The surface this antibody covers is mostly helical and rich in acidic side chains, with a few basic residues, some hydrophobic patches and a short loop among them. It belongs to a CarD-like/TRCF domain protein from Actinomycetes. Every structure and binding effect we discuss is a computational prediction, with no experimental measurement behind it.

Here is the target: MAQGDLTVRVPAENAEYVGVRDVVGQEGLDKVFQVLRAPHTEEPTNWSRRYKANLEKLASGDVNKVAEVVRDLWRRDQERGLSAGEKRMLAKARQILVGELALAESTDDAKAETILDEVLAAAS

And here is the starting antibody Fv: VH: QVQLVQSGAEVKKPGASVKVSCKAFGYTFTHSPIHWVRQAPGQGLEWVGWISPYNGTTRYAQKFQGRVTMTRDTSISTAYMELSRLRSDDTAVYYCARMSMLIELRSSSWGQGTMVTVSS VL: DIQMTQSPSSVSASVGDRVTIACQASQYINNHLNWYQQRPGKAPQLLIYAANKLKSGVPSRFSGSGSGTDFTLTINSLQPEDFATYYCQQDKGSPETFGGGTKLEIK

In silico complex, binder last:
Amino acid sequence: MAQGDLTVRVPAENAEYVGVRDVVGQEGLDKVFQVLRAPHTEEPTNWSRRYKANLEKLASGDVNKVAEVVRDLWRRDQERGLSAGEKRMLAKARQILVGELALAESTDDAKAETILDEVLAAAS
Amino acid sequence: QVQLVQSGAEVKKPGASVKVSCKAFGYTFTHSPIHWVRQAPGQGLEWVGWISPYNGTTRYAQKFQGRVTMTRDTSISTAYMELSRLRSDDTAVYYCARMSMLIELRSSSWGQGTMVTVSS
Amino acid sequence: DIQMTQSPSSVSASVGDRVTIACQASQYINNHLNWYQQRPGKAPQLLIYAANKLKSGVPSRFSGSGSGTDFTLTINSLQPEDFATYYCQQDKGSPETFGGGTKLEIK
Repeated sequence: MAQGDLTVRVPAENAEYVGVRDVVGQEGLDKVFQVLRAPHTEEPTNWSRRYKANLEKLASGDVNKVAEVVRDLWRRDQERGLSAGEKRMLAKARQILVGELALAESTDDAKAETILDEVLAAAS
Repeated sequence: QVQLVQSGAEVKKPGASVKVSCKAFGYTFTHSPIHWVRQAPGQGLEWVGWISPYNGTTRYAQKFQGRVTMTRDTSISTAYMELSRLRSDDTAVYYCARMSMLIELRSSSWGQGTMVTVSS
Repeated sequence: DIQMTQSPSSVSASVGDRVTIACQASQYINNHLNWYQQRPGKAPQLLIYAANKLKSGVPSRFSGSGSGTDFTLTINSLQPEDFATYYCQQDKGSPETFGGGTKLEIK
């Protein structure tokens, strides 16, 4: 029985950065964790295409697309490291996702970030 | 299998600092947070804080804010808790514990404890 | 910080008895409630997480219930090894606070 669907109200300051997002409730949170845990992802081999694809996901307003960017860049960083642009992109994507997780769990950013990192580590 | 081994007992005077170590075995150190919990003689458990060994992020109980510093050295899989400006009511056994924050992976492994005695 | 109030502070019971321990959070914590057992001179050990889920290897005579702010640990048919101190702990917020403990003593 689905309970606790939360409509996330984005303050005006944040709306232009992330755009309109899907409702993030308990079901939405479960979906985000499914995305973060998903094994194997196919990425463009070309750095420019990969970077552009990630920018499009971040601009989408879809928290699940943000989760994909976090997952994929985090895994790449573990395996071979990131370019400076990719590091900044990962930091930004993490900030967005951690903010959404903290709101959904009614907790602070530090704990939400540690939960995120634990999910990512467990999936790898 | 998972084992946390802590440094030995310490005797300190009021005003001094103590640094307790916690070395992890049997799992990937960076994958789980390390919590610090203390227990004064005959008293209950008191959470001190946690550290993510992955990126060094910390959170401290308000009571200890400004007096505690938690660090880690990932090259030797070791976490540290330093408590400064010691008082006699800081006398306690200090435990490190691996506690998953992720509810479906909840696990808990505790070190053997480190007795810290603060006396004149 | 989220305060955890645990009751009773101690209870005397006999082998075979059923014991119930209560824990109340100062604010809503959903099911983010854990139960620990501590034997004298030993580190605490996790019994129950997520309010009602038994950790692997924990006997089925232990059970947890509750959500929101009110939680209960129940021990059915006490065994000699169950005489220990029990703590609840919330992990919803940071800090992850503990209840004051319930000492279970043999009658």

Numbering runs sequentially along each chain. Binder residues carry VH or VL, and all others are the target's. Each step modifies the best design so far, the incumbent, and is judged against it.

## Step 1: VH 31 and 102

VH H31Y with VH L102R is predicted to destabilize the complex greatly. In the incumbent, VH His31 rests against Ala121 and VH Leu102 against Val119. The variant has no reliable pose, so we can only infer that a larger ring or a new charge may suit these small nonpolar partners poorly. We keep the starting design.

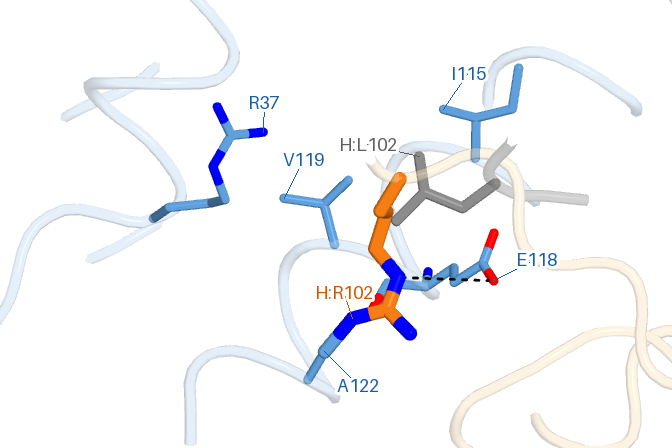
VH L102R near Glu118 and Val119, with the old side chain gray, the new one orange and target residues blue. Here and below, any dashes link polar atoms that lie close in one sampled model; a bond that most other predictions lack is treated as absent in the text.

## Step 2: VH 31 and VL 92

Pairing VH H31Y with VL K92R is also predicted to be strongly destabilizing. VL Lys92 forms a salt bridge with Glu105 and hydrogen bonds to that residue's backbone, while its own backbone bonds to Lys111. Arginine keeps the charge but changes the geometry. With no dependable model of the variant, we cannot separate that effect from the tyrosine's near Ala121.

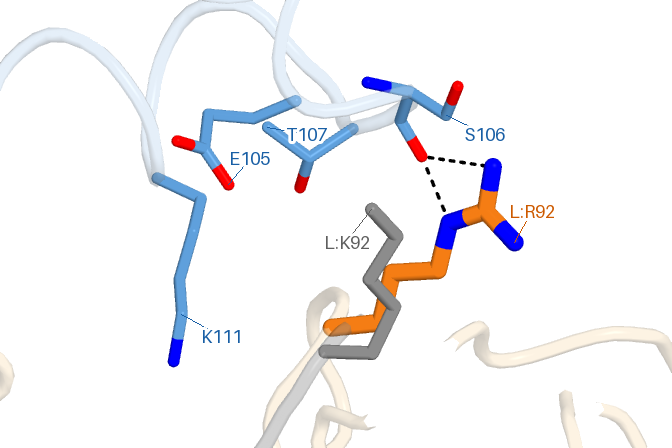
VL K92R beside Glu105, Ser106, Thr107 and Lys111.

## Step 3: VH 104 and VL 91

VH E104Y and VL D91L leave predicted stability about the same. The salt bridge from VH Glu104 to Arg37 becomes a hydrogen bond from tyrosine. VL Leu91 preserves the backbone hydrogen bond to Lys111, which needs no particular side chain, although VL Gly93 loses its own. Keeping both partners engaged may explain the tolerance, and the incumbent stays.

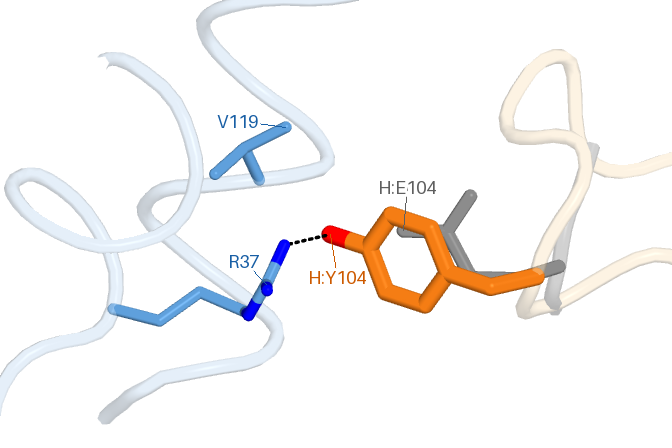
VH E104Y with Arg37 and Val119.

## Step 4: VH 101 and 105

With VH M101L and VH L105N, the complex is predicted to be about as stable as before. VH Met101 lies against Lys111, Thr114 and Ile115; leucine retains the latter two and the backbone hydrogen bond to Glu118. VH Leu105 only grazes Ala122, so little seems lost when asparagine makes no lasting contact. VL Gly93 again loses its bond to Lys111. Neither replacement is kept.

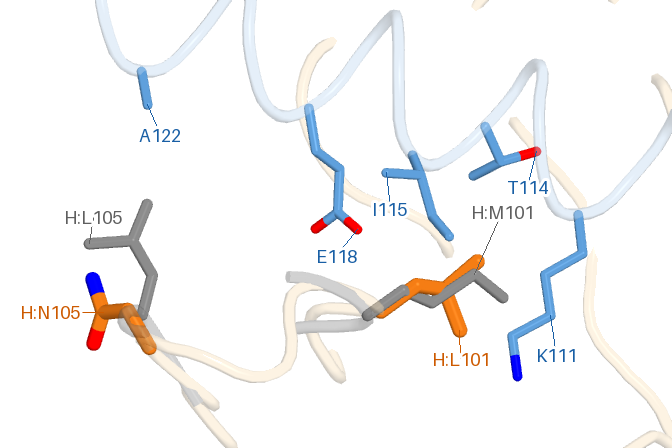
VH M101L and VH L105N among Lys111, Thr114, Ile115, Glu118 and Ala122.

## Step 5: VH 100 and 104

A large destabilization is predicted for VH S100I with VH E104P. These remove the hydroxyl that bonds to Glu118 and the carboxylate that pairs with Arg37. Proline also restricts the backbone and could distort CDR-H3, though we have no trustworthy pose to check that against. The incumbent stands.

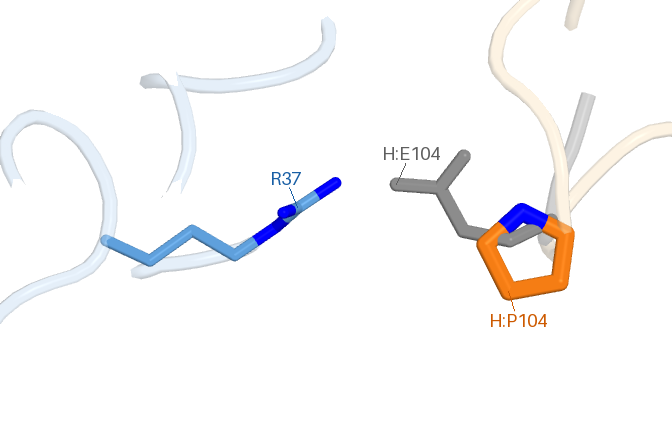
VH E104P next to Arg37.

## Step 6: VH 32 and 55

VH S32M and VH N55S are predicted to stabilize the complex. Their own contacts explain little: methionine, like the serine before it, only brushes Glu118, and VH Ser55 stays lightly in touch with Glu113 and Asp117 while leaving Arg94. Nearby, however, VH Thr57 gains a hydrogen bond to Glu113, perhaps because a smaller neighbor lets CDR-H2 settle. Both replacements enter the new incumbent.

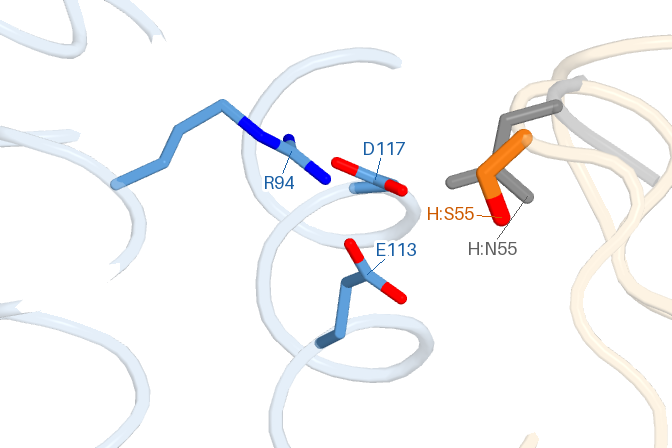
VH N55S near Arg94, Glu113 and Asp117.

## Step 7: VH 31 and VL 92 revisited

On this new background, VH H31Y with VL K92R is predicted to destabilize the complex. VH Tyr31 meets Ala121 just as histidine does. VL Arg92 keeps the hydrogen bond to the Glu105 backbone but lacks lysine's backbone bond to Lys111, which may contribute to the loss. The pair fares poorly on both backgrounds and is set aside.

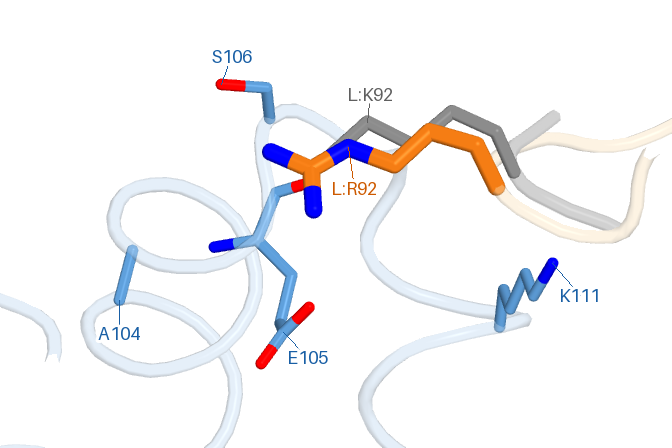
VL K92R with Ala104, Glu105, Ser106 and Lys111.

## Step 8: VH 100 and 102

Combining VH S100I with VH L102W is predicted to be destabilizing. VH Ile100 gives up serine's hydrogen bond to Glu118 and hardly reaches that residue. VH Trp102 bonds to Glu118 through its backbone but loses leucine's packing against Glu118 and Val119.

Farther away, VH His31 gains Trp74 and Gln78, VH Tyr54 trades Trp74 and Asp117 for Asp77, and VH Thr57 leaves Ala110. The bulky indole may be shifting the whole fit. We retain the incumbent.

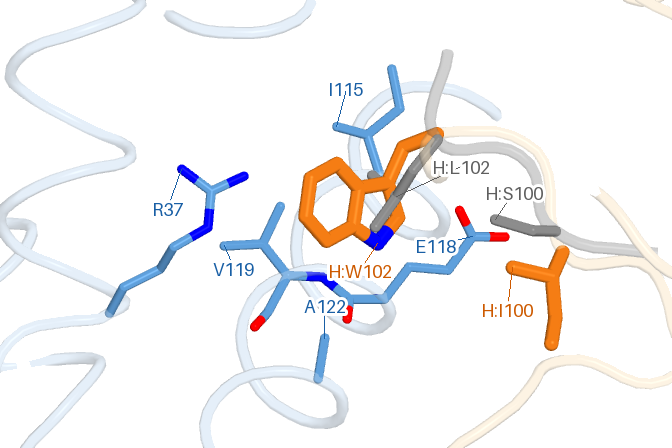
VH L102W and VH S100I among Arg37, Ile115, Glu118, Val119 and Ala122.

## Step 9: VH 100 and VL 96

VH S100I with VL E96D is predicted to stabilize the complex greatly. This time VH Ile100 packs against Glu118 in place of the hydrogen bond, a reminder that glutamate offers nonpolar carbons as well as charge. The shorter VL Asp96 preserves the salt bridge to Lys111.

VH His31 picks up Trp74 and Gln78, VH Trp50 shifts its packing from Lys111 and Thr114 to Glu113, and VH Tyr54 loses its hydrogen bond to Trp74. Since the isoleucine also appears in two poorer variants, we credit the pair, and both go forward.

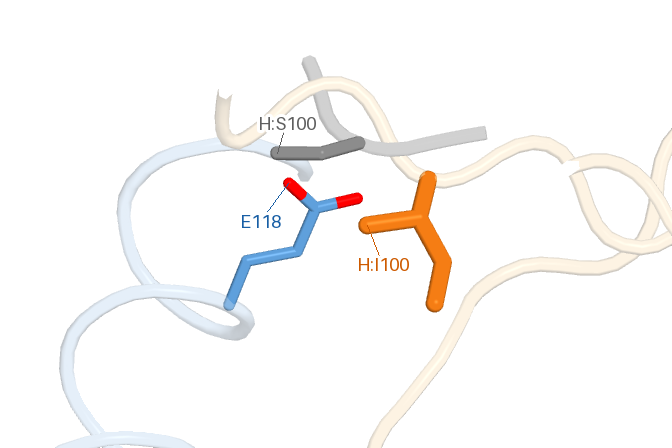
VH S100I beside Glu118.

## Step 10: VH 54 and VL 94

For VH Y54F with VL S94R, the prediction is severe destabilization. VH Tyr54 now nestles against Trp74, Leu90 and Arg94 and hydrogen bonds to Asp77, while VL Ser94 holds Asp108 through both backbone and side chain. Each replacement removes a hydroxyl, which may matter, but the variant cannot be placed with confidence. Neither is adopted.

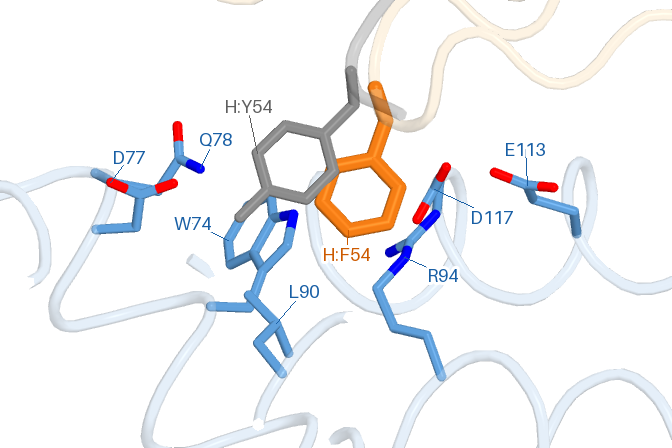
VH Y54F, laid onto the earlier design's pose, near Trp74, Asp77, Leu90 and Arg94.

## Step 11: VH 101 and VL 93

Together, VH M101G and VL G93T are predicted to stabilize the complex. Glycine surrenders methionine's packing against Lys111, Thr114 and Ile115, along with the backbone bond to Glu118. But VH Leu102 moves over from Glu118 and Val119 to cover the vacated patch, suggesting that glycine lets the loop rearrange. VL Thr93, like its predecessor, only skims Thr107, Asp108 and Lys111, so its share is unclear. This variant becomes the incumbent.

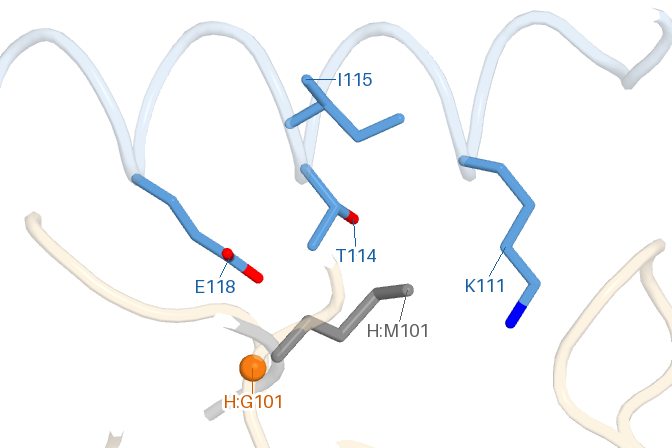
VH M101G with Lys111, Thr114, Ile115 and Glu118.

## Step 12: VH 106 and VL 94

VH R106H plus VL S94R is predicted to destabilize the complex sharply, and no convincing pose emerges. VH Arg106 has no persistent target contact, whereas VL Ser94 hydrogen bonds to Asp108. Both variants with VL Arg94 fare badly, hinting that a close polar fit matters more here than opposite charge, although neither isolates it. The incumbent remains.

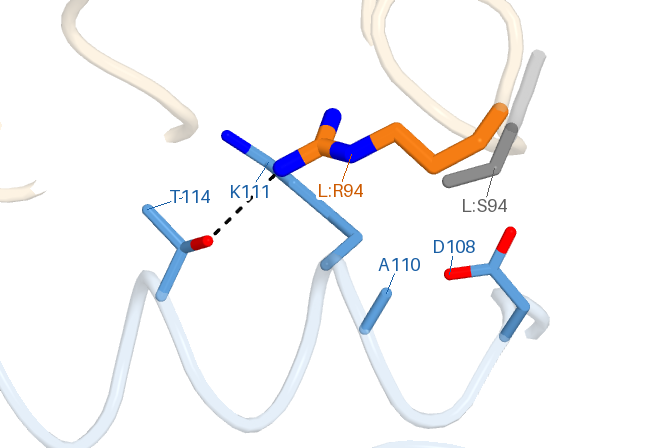
VL S94R near Asp108, Ala110, Lys111 and Thr114.

## Step 13: VH 54 and 104

Strong destabilization is predicted for VH Y54M with VH E104Q. Methionine retains Trp74 but loses Asp77, Leu90 and Arg94. Glutamine keeps the backbone bond to Glu118, but reduces the Arg37 salt bridge to a hydrogen bond and stops packing against Glu118, Val119 and Ala122. VH Ile103 also leaves Phe33.

Step 3 tolerates a neutral residue at VH 104, so lost packing seems a likelier explanation than charge alone. We discard both replacements.

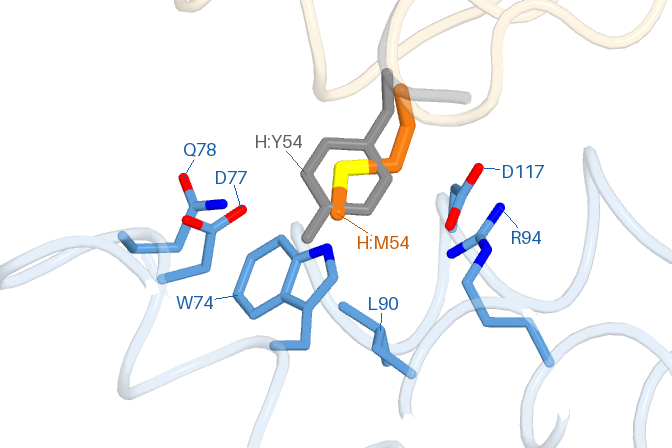
VH Y54M among Trp74, Asp77, Leu90 and Arg94.

## Step 14: VH 55 and VL 93

VH S55K and VL T93D are predicted to destabilize the complex greatly. In the incumbent, VH Ser55 hydrogen bonds to Glu113, and VL Thr93 lightly touches Thr107, Asp108 and Lys111. Lysine may be too long for its site, and aspartate may repel Asp108, but without a reliable pose both ideas remain conjecture. The incumbent holds.

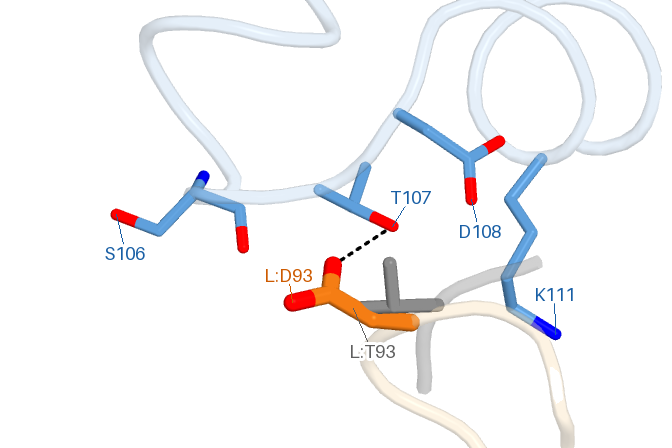
VL T93D beside Ser106, Thr107, Asp108 and Lys111.

## What this target wants

The best design is the one from step 11, with a complex predicted to be far more stable than the starting one. It carries VH S32M, N55S, S100I and M101G, plus VL G93T and E96D.

Its sequence is: VH: QVQLVQSGAEVKKPGASVKVSCKAFGYTFTHMPIHWVRQAPGQGLEWVGWISPYSGTTRYAQKFQGRVTMTRDTSISTAYMELSRLRSDDTAVYYCARMIGLIELRSSSWGQGTMVTVSS VL: DIQMTQSPSSVSASVGDRVTIACQASQYINNHLNWYQQRPGKAPQLLIYAANKLKSGVPSRFSGSGSGTDFTLTINSLQPEDFATYYCQQDKTSPDTFGGGTKLEIK

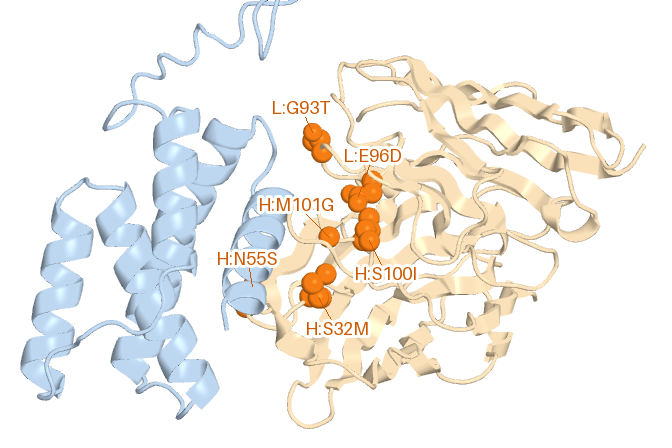
The whole final complex, with the target pale blue, the binder pale orange and side chains that differ from the start as orange spheres.

The predictions favor a hydrophobic CDR-H3, with VH Ile100 and a flexible VH Gly101 leading into VH Leu102 on Lys111, Thr114 and Ile115, and VH Ile103 on Phe33, Ile115, Glu118 and Val119. They also favor rings that both pack and hydrogen bond: VH His31 at Trp74 and Gln78, VH Trp50 at Glu113 and Thr114, and VH Tyr54 at Trp74 and Asp77.

Small hydroxyl residues suit the modelled acidic sites, with VH Ser52, VH Ser55 and VH Thr57 around Glu113, and VL Ser94 at Asp108. Charges pair VH Glu104 with Arg37, VL Asp96 with Lys111, and VH Arg59 with Asp108 and Asp109, while VL Lys92 bonds to the target's backbone.

Because replacements come in pairs, the cautions are tentative. The predictions disfavor variants with long basic side chains at VH 55 or VL 94, arginine or tryptophan at VH 102, proline at VH 104, tyrosine at VH 31, arginine at VL 92, aspartate at VL 93, or the loss of VH Tyr54.